Minibinder design against an Xre/MbcA/ParS-like antitoxin protein

Target sequence: MKSEIDIEVAKKLFHKIASEWSLTAAEINALLGGTGDIDDRQLTEEDILKISTIAGIYGALQTLFVDESQWRGWVRKPNSDWNGLSALDVMISGKLEDIQKVRNYLSAWGEQHNL

Starting binder, 80 residues: MARRSREDRERLRELERRAREVFARMRRKYRGSSEEERQAFERAANLMYALVKILKNDGSIDTIDELEAYLERLEEEAAQ

Folding the sequences together gives this model.
């Protein structure tokens, strides 16, 4: 069930996260599957799942990294586990499963470090 | 840049503790539920978690009020 407050919180969080990661308009559009500005349309359940998953990635990074430069920049850093692609490169396919792949990567990583 | 007062820092710590408790309560409530219900619960938990972290980085007091309002709604859901 989606509540009105979940939708409003999701939009607010996405805008703040996009700003903190310095995402371009093209990157924002790609993350959402090329569907345009989230403020100008009704979000689907899949859109909310994507945004909430991105919010989870954001939260996990701040739990896993103590240094601001590390967690602010992580999404753009090449990652050998993805053949040199960054997390952002993986996520801009706009497919929920790819975004979830990044989220799950951070969950396993955090458990290894006993955070 | 606004510096958080001692009262605001204590309020944020309390809200963070409440958020962790709501997450644990909802996780127990939806244990064994359908994957759709589990995903809806995980969505709410991820949103709450990110909101707490954003508030730690943002000095705005109005954002604390928004977190508390959202948390109260999640607490109501968990109690049902």
């Amino acid at each position: 069930m989606k509540s009105e407050i979940d939708i409003e919180v999701a939009k607010k969080l996405f805008h703040k996260i996009a700003s903190e990661w310095s995402l371009t308009a093209a990157e924002i559009n790609a993350l959402l599957g090329g569907t345009g500005d989230i403020d100008d349309r009704q979000l689907t359940e899949e859109d909310i799942l994507k945004i909430s998953t991105i919010a989870g990635i954001y939260g996990a990074l701040q739990t896993l990294f103590v240094d601001e430069s590390q967690w602010r920049g992580w999404v753009r850093k090449p990652n050998s586990d993805w053949n040199g692609l960054s997390a952002l490169d993986v996520m801009i396919s706009g497919k929920l499963e790819d975004i979830q792949k990044v989220r799950n990567y951070l969950s396993a990583w955090g458990e290894q470090h006993n955070l | 840049m606004a510096r958080r007062s001692r009262e605001d820092r204590e309020r944020l710590r309390e809200l963070e503790r409440r958020a962790r408790e709501v997450f644990a309560r909802m996780r127990r409530k939806y244990r064994g539920s359908s994957e759709e219900e589990r995903q809806a619960f995980e969505r709410a938990a991820n949103l709450m978690y990110a909101l707490v972290k954003i508030l730690k980085n943002d000095g705005s007091i109005d954002t604390i009020d928004e977190l508390e309002a959202y948390l109260e709604r999640l607490e109501e859901e968990a109690a049902q």

The target is an antitoxin Xre/MbcA/ParS-like toxin-binding domain-containing protein from Gammaproteobacteria, or possibly one domain of it. Its site takes in the N-terminal loop, M1 to D6, and helical surfaces from V9 to E20 and I48 to T63, along with W71, R72 and R103. The three-helix binder starts without a reliably predicted position on the target. All structures and binding effects here are computed estimates that only experiments could confirm. Each variant is made from the best design so far, called the parent.

1. N57L in helix 2 with R73M in helix 3 leaves a weaker predicted binder. Both changes replace a polar side chain with a hydrophobic one, which generally pays only if it becomes buried. Neither parent nor variant docks reliably, so there are no contacts to explain the result.

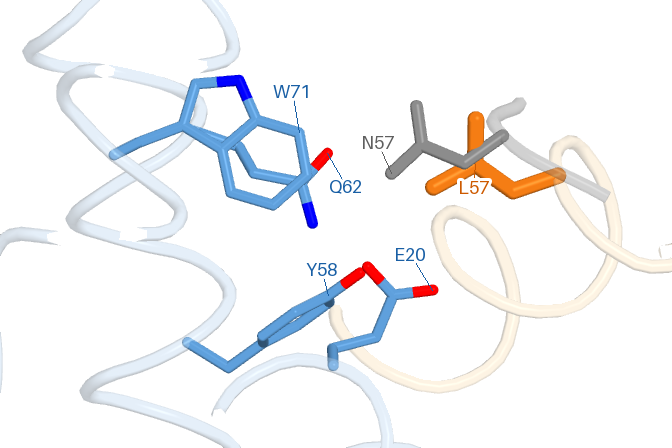
N57L near target E20, Y58, Q62 and W71, with the old side chain gray, the new one orange and target residues blue. Each close-up shows one of several predicted models, with close polar atoms joined by dashes; the description keeps to bonds found in a majority of the models.

2. With R43W in helix 2 and Y70K in helix 3, predicted binding goes down. The pair adds an aromatic ring to one helix and removes one from the other. The binder's placement stays uncertain, and the loss cannot be assigned to either change.

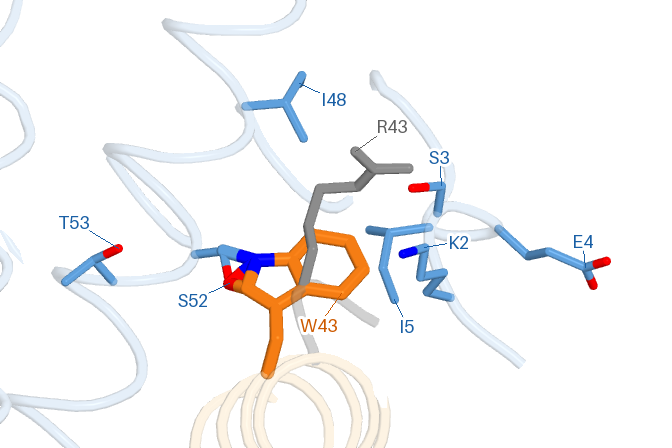
R43W beside target K2, S3, E4, I5, I48, S52 and T53.

3. Judged against the parent, K53F in helix 2 with Y70Q in helix 3 confers diminished binding in the prediction. A flexible cation becomes a hydrophobic ring, and tyrosine gives way to a smaller amide. No dependable complex emerges to show which matters.

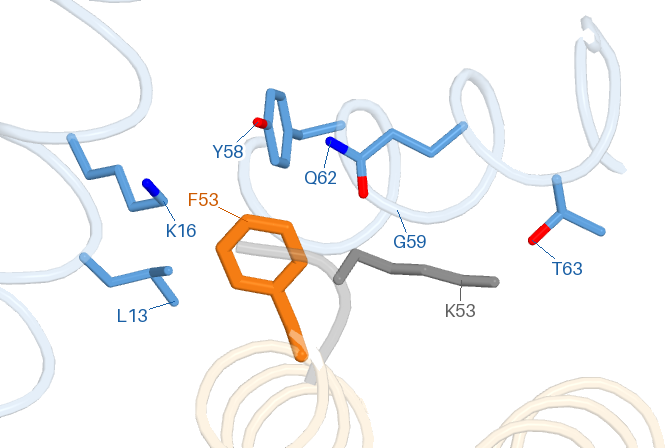
K53F with target L13, K16, Y58, G59, Q62 and T63.

4. I54K in helix 2 and E66Y in helix 3 leave a binder that is expected to be weaker. Putting a charge in place of isoleucine may remove useful hydrophobic surface, but that is an inference from chemistry alone, since the docking remains unresolved.

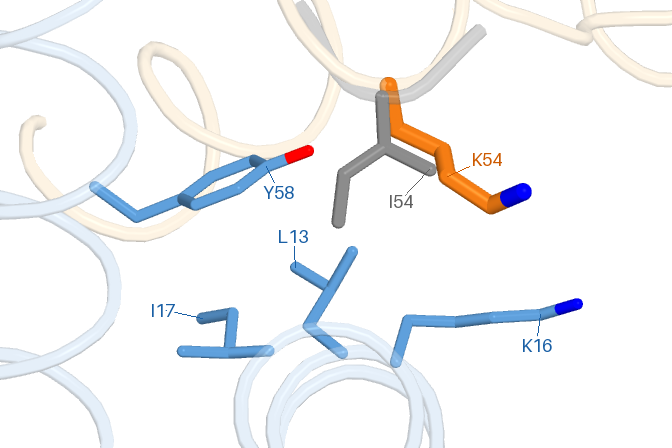
I54K near target L13, K16, I17 and Y58.

5. If L47V and A50Q are made together in helix 2, computed binding falls. Valine is shorter than leucine and less suited to a helix, while glutamine needs more room than alanine. Either could contribute, though no trustworthy interface is available to check.

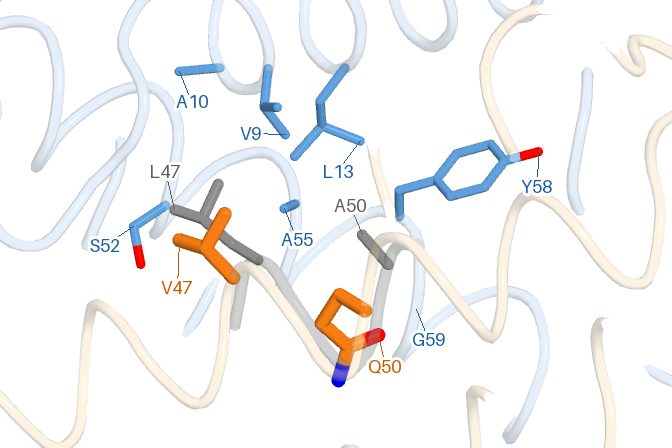
L47V and A50Q among target V9, A10, L13, S52, A55 and Y58.

6. Relative to the parent, L51V with N57D, both in helix 2, reduces predicted binding. One change shortens a hydrophobic side chain and the other adds a negative charge. Again the binder has no settled placement to interpret, and the starting design remains the parent.

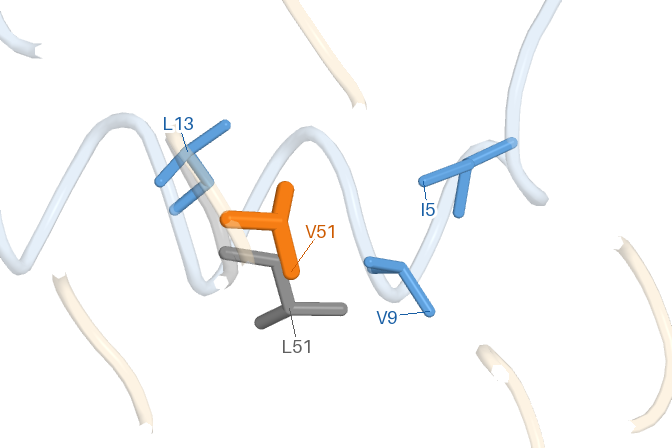
L51V beside target I5, V9 and L13.

7. R43K and L47F, a turn apart in helix 2, leave a far stronger predicted binder. The complex now has a well-defined arrangement. Binder F47 sits among target I5, A10, L13, I48, I51 and S52, a largely hydrophobic pocket that suits a broad, rigid ring. Binder K43 forms a salt bridge with target E4 and rests against target S52. The ring plausibly anchors the binder while the lysine secures the rim, although their shares cannot be separated. Both changes carry forward.

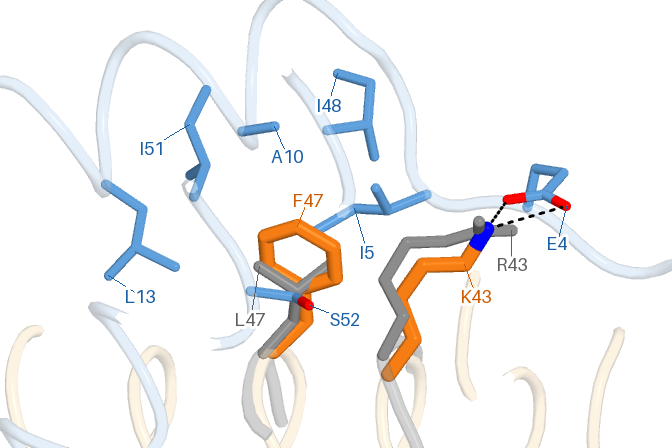
L47F and R43K with target E4, I5, A10, L13, I48, I51 and S52.

8. With A50G in helix 2 and R73K in helix 3, predicted binding stays about level. The methyl group of binder A50 lies against target L13 and A55, which glycine only grazes. Binder K73 keeps the backbone hydrogen bond to target S3 but lacks arginine's bond to the backbone of target E4. Elsewhere, binder N46 trades its hydrogen bond to the target S52 backbone for one to target R103, and binder K53 meets target Y58. Gains may offset losses, and the parent is kept.

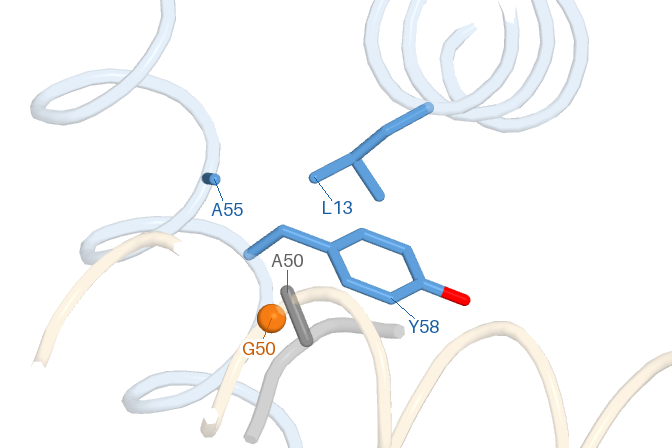
A50G next to target L13, A55 and Y58.

9. Compared with the parent, E37K with N57A in helix 2 confers greatly diminished predicted binding. Binder position 37 has no persistent target contact before or after, and alanine loses only the asparagine's faint touch on target Y58 and Q62. These local contacts do not explain so large a drop. The effect may be indirect: binder M26 and F41 let go of target M1, and binder Q39 leaves target L49, although other contacts form.

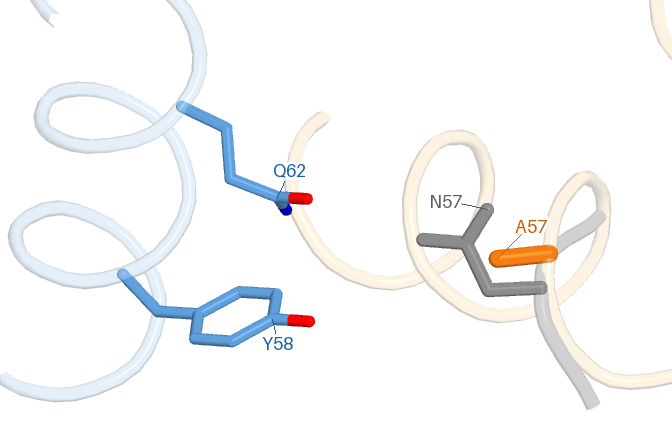
N57A near target Y58 and Q62.

10. K43R in helix 2 and Y70A in helix 3 leave a much weaker binder in the prediction. Binder R43 reaches target M1, L49 and S52 but lacks the lysine's salt bridge to target E4, despite carrying the same charge. Binder A70 scarcely reaches target E4 and I5, which the tyrosine ring covers in the parent. Binder N46 also comes away from target S52. A poorer hold around target E4 is a likely cause, and either change could be responsible.

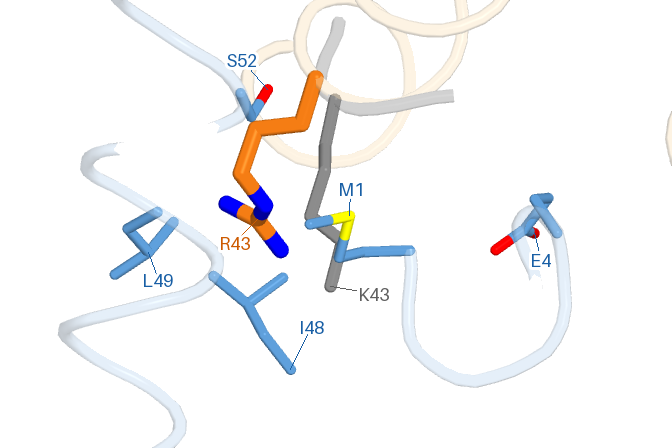
K43R with target M1, E4, I48, L49 and S52.

11. If K56R is made in helix 2 and Y70F in helix 3, predicted binding goes up. Binder position 56 makes no lasting target contact with either side chain. Binder F70 lies against target E4 and I5 as tyrosine does, so this contact does not need the hydroxyl. A salt bridge also appears between binder D62 and target K12. The less polar ring may suit target I5 better, but an indirect contribution from the arginine cannot be excluded. This variant becomes the parent.

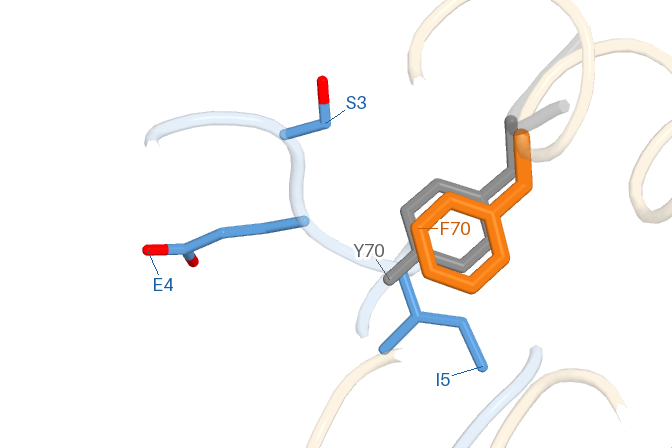
Y70F beside target S3, E4 and I5.

12. Judged against the new parent, E66D with E77D in helix 3 lowers computed binding. Each change keeps the charge and shortens the side chain by one carbon. Binder D66 still touches target V9. Binder D77 retains hydrogen bonds to target K2 and S3 but loses the glutamate's packing against target M1 and K2. Binder E37 and F41 also lose target M1, and the bridge from binder D62 to target K12 opens. Shorter reach at position 77 is a plausible cause, though it is not isolated.

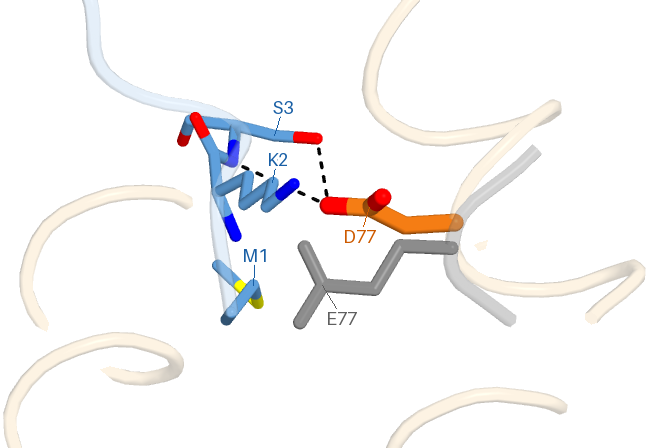
E77D alongside target M1, K2 and S3.

13. D8Q in helix 1 and N46D in helix 2 leave a binder predicted to be about equally good. Binder position 8 has no stable contact with the target in either form. Binder D46 stays against target G56 and exchanges the asparagine's hydrogen bond to the target S52 backbone for a salt bridge with target R103. Aspartate lacks the amide's donor group but can pair with arginine, so one polar interaction seems to substitute for another. Neither change is kept.

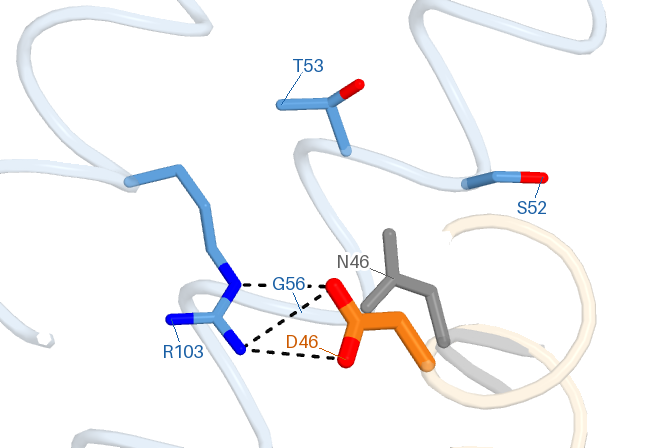
N46D with target S52, T53, G56 and R103.

14. With Y30R in helix 1 and F47M in helix 2, predicted binding drops sharply. Binder M47 still meets target I5, A10, L13 and S52 but misses target I48 and I51, suggesting that a slender, flexible chain fills the pocket less well than a ring. Binder R30 loses the tyrosine's contact with target M1, and binder E37 loses its hydrogen bond to that residue's backbone. Pocket and loop are both disturbed, so both may contribute.

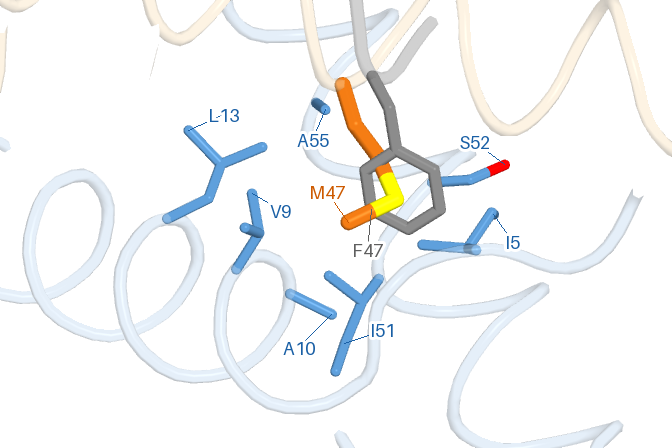
F47M among target I5, V9, A10, L13, I51, S52 and A55.

15. Set against the parent, L51M in helix 2 with E77D in helix 3 confers weaker predicted binding. Binder M51 preserves the leucine's contacts with target V9 and L13. Binder D77, however, only brushes target M1, K2 and S3, without the glutamate's hydrogen bonds, and binder D62 again loses target K12. Together with variant 12, this suggests that position 77 needs the longer acid, though both tests include a second change.

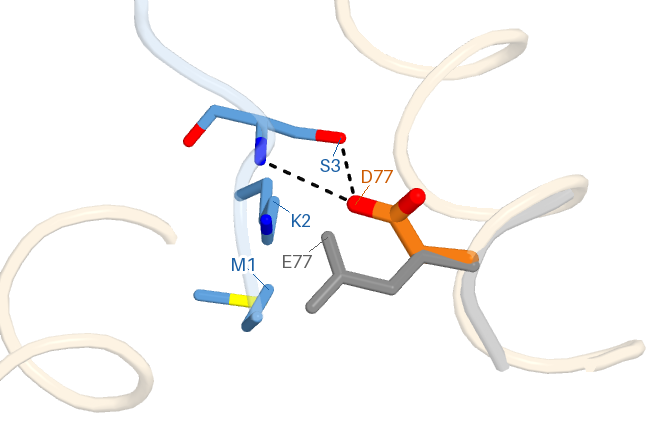
E77D near target M1, K2 and S3.

16. N57L in helix 2 and R73K in helix 3 leave a binder of about the same predicted strength. Binder L57 gives up a hydrogen bond to target Q62 and instead leans on target W71, a reasonable partner for a hydrophobic side chain. Binder K73 again keeps the backbone bond to target S3 while losing the bond to target E4. As in variant 8, that loss appears tolerable. The parent is retained.

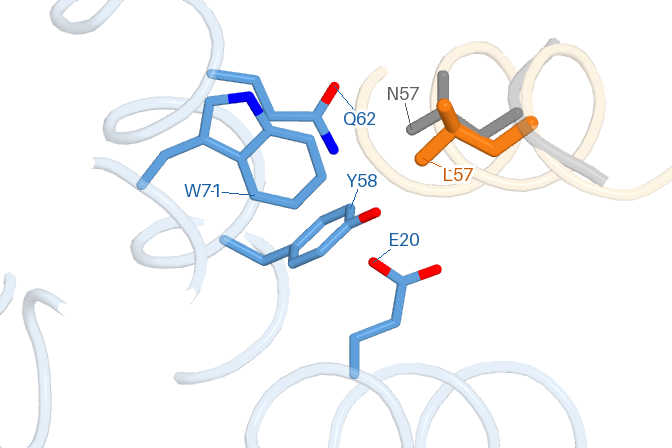
N57L with target E20, Y58, Q62 and W71.

The best design is variant 11, which carries R43K, L47F, K56R and Y70F. It is predicted to bind far better than the start, with a confidently modelled interface.

Final binder: MARRSREDRERLRELERRAREVFARMRRKYRGSSEEERQAFEKAANFMYALVKILRNDGSIDTIDELEAFLERLEEEAAQ

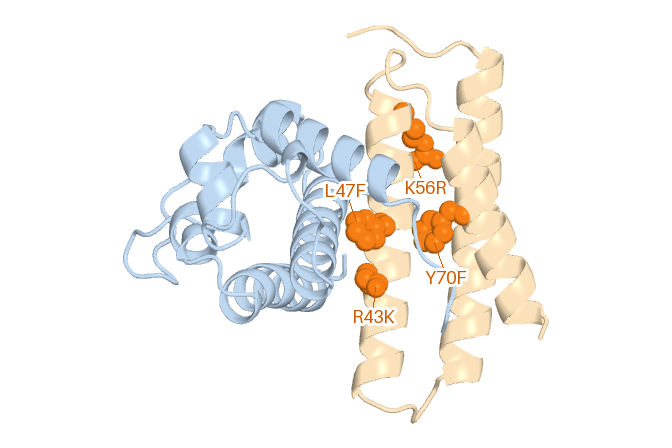
The final complex, with the target pale blue, the binder pale orange and the side chains that differ from the start as orange spheres.

The predictions favor a binder that fills the target's hydrophobic pocket from helix 2. Phenylalanine at binder position 47 spans target I5, A10, L13, I48 and I51, and designs with leucine, valine or methionine there fare worse. Binder A50, L51 and I54 extend this nonpolar surface around target L13. The best designs also have lysine at position 43, although its salt bridge to target E4 is absent from the final model, where it rests on target S52.

They also favor a close hold on the target's N-terminal loop. That means an aromatic ring at binder position 70, preferably phenylalanine, against target E4 and I5, and glutamate at position 77 to reach target M1, K2 and S3. Binder M26, Y30, E37, F41 and L74 gather around target M1. At the other end of the interface, binder D58 and D62 supply acidic partners for target K16 and K12.

There appears to be latitude for aspartate at binder position 46, glycine at 50, leucine at 57 and lysine at 73, though no variant carrying them improves on its parent. The predictions argue against removing the rings at 30, 47 or 70, shortening the acid at 77, or combining E37K with N57A. Because every variant pairs two changes, these preferences for individual positions remain inferences.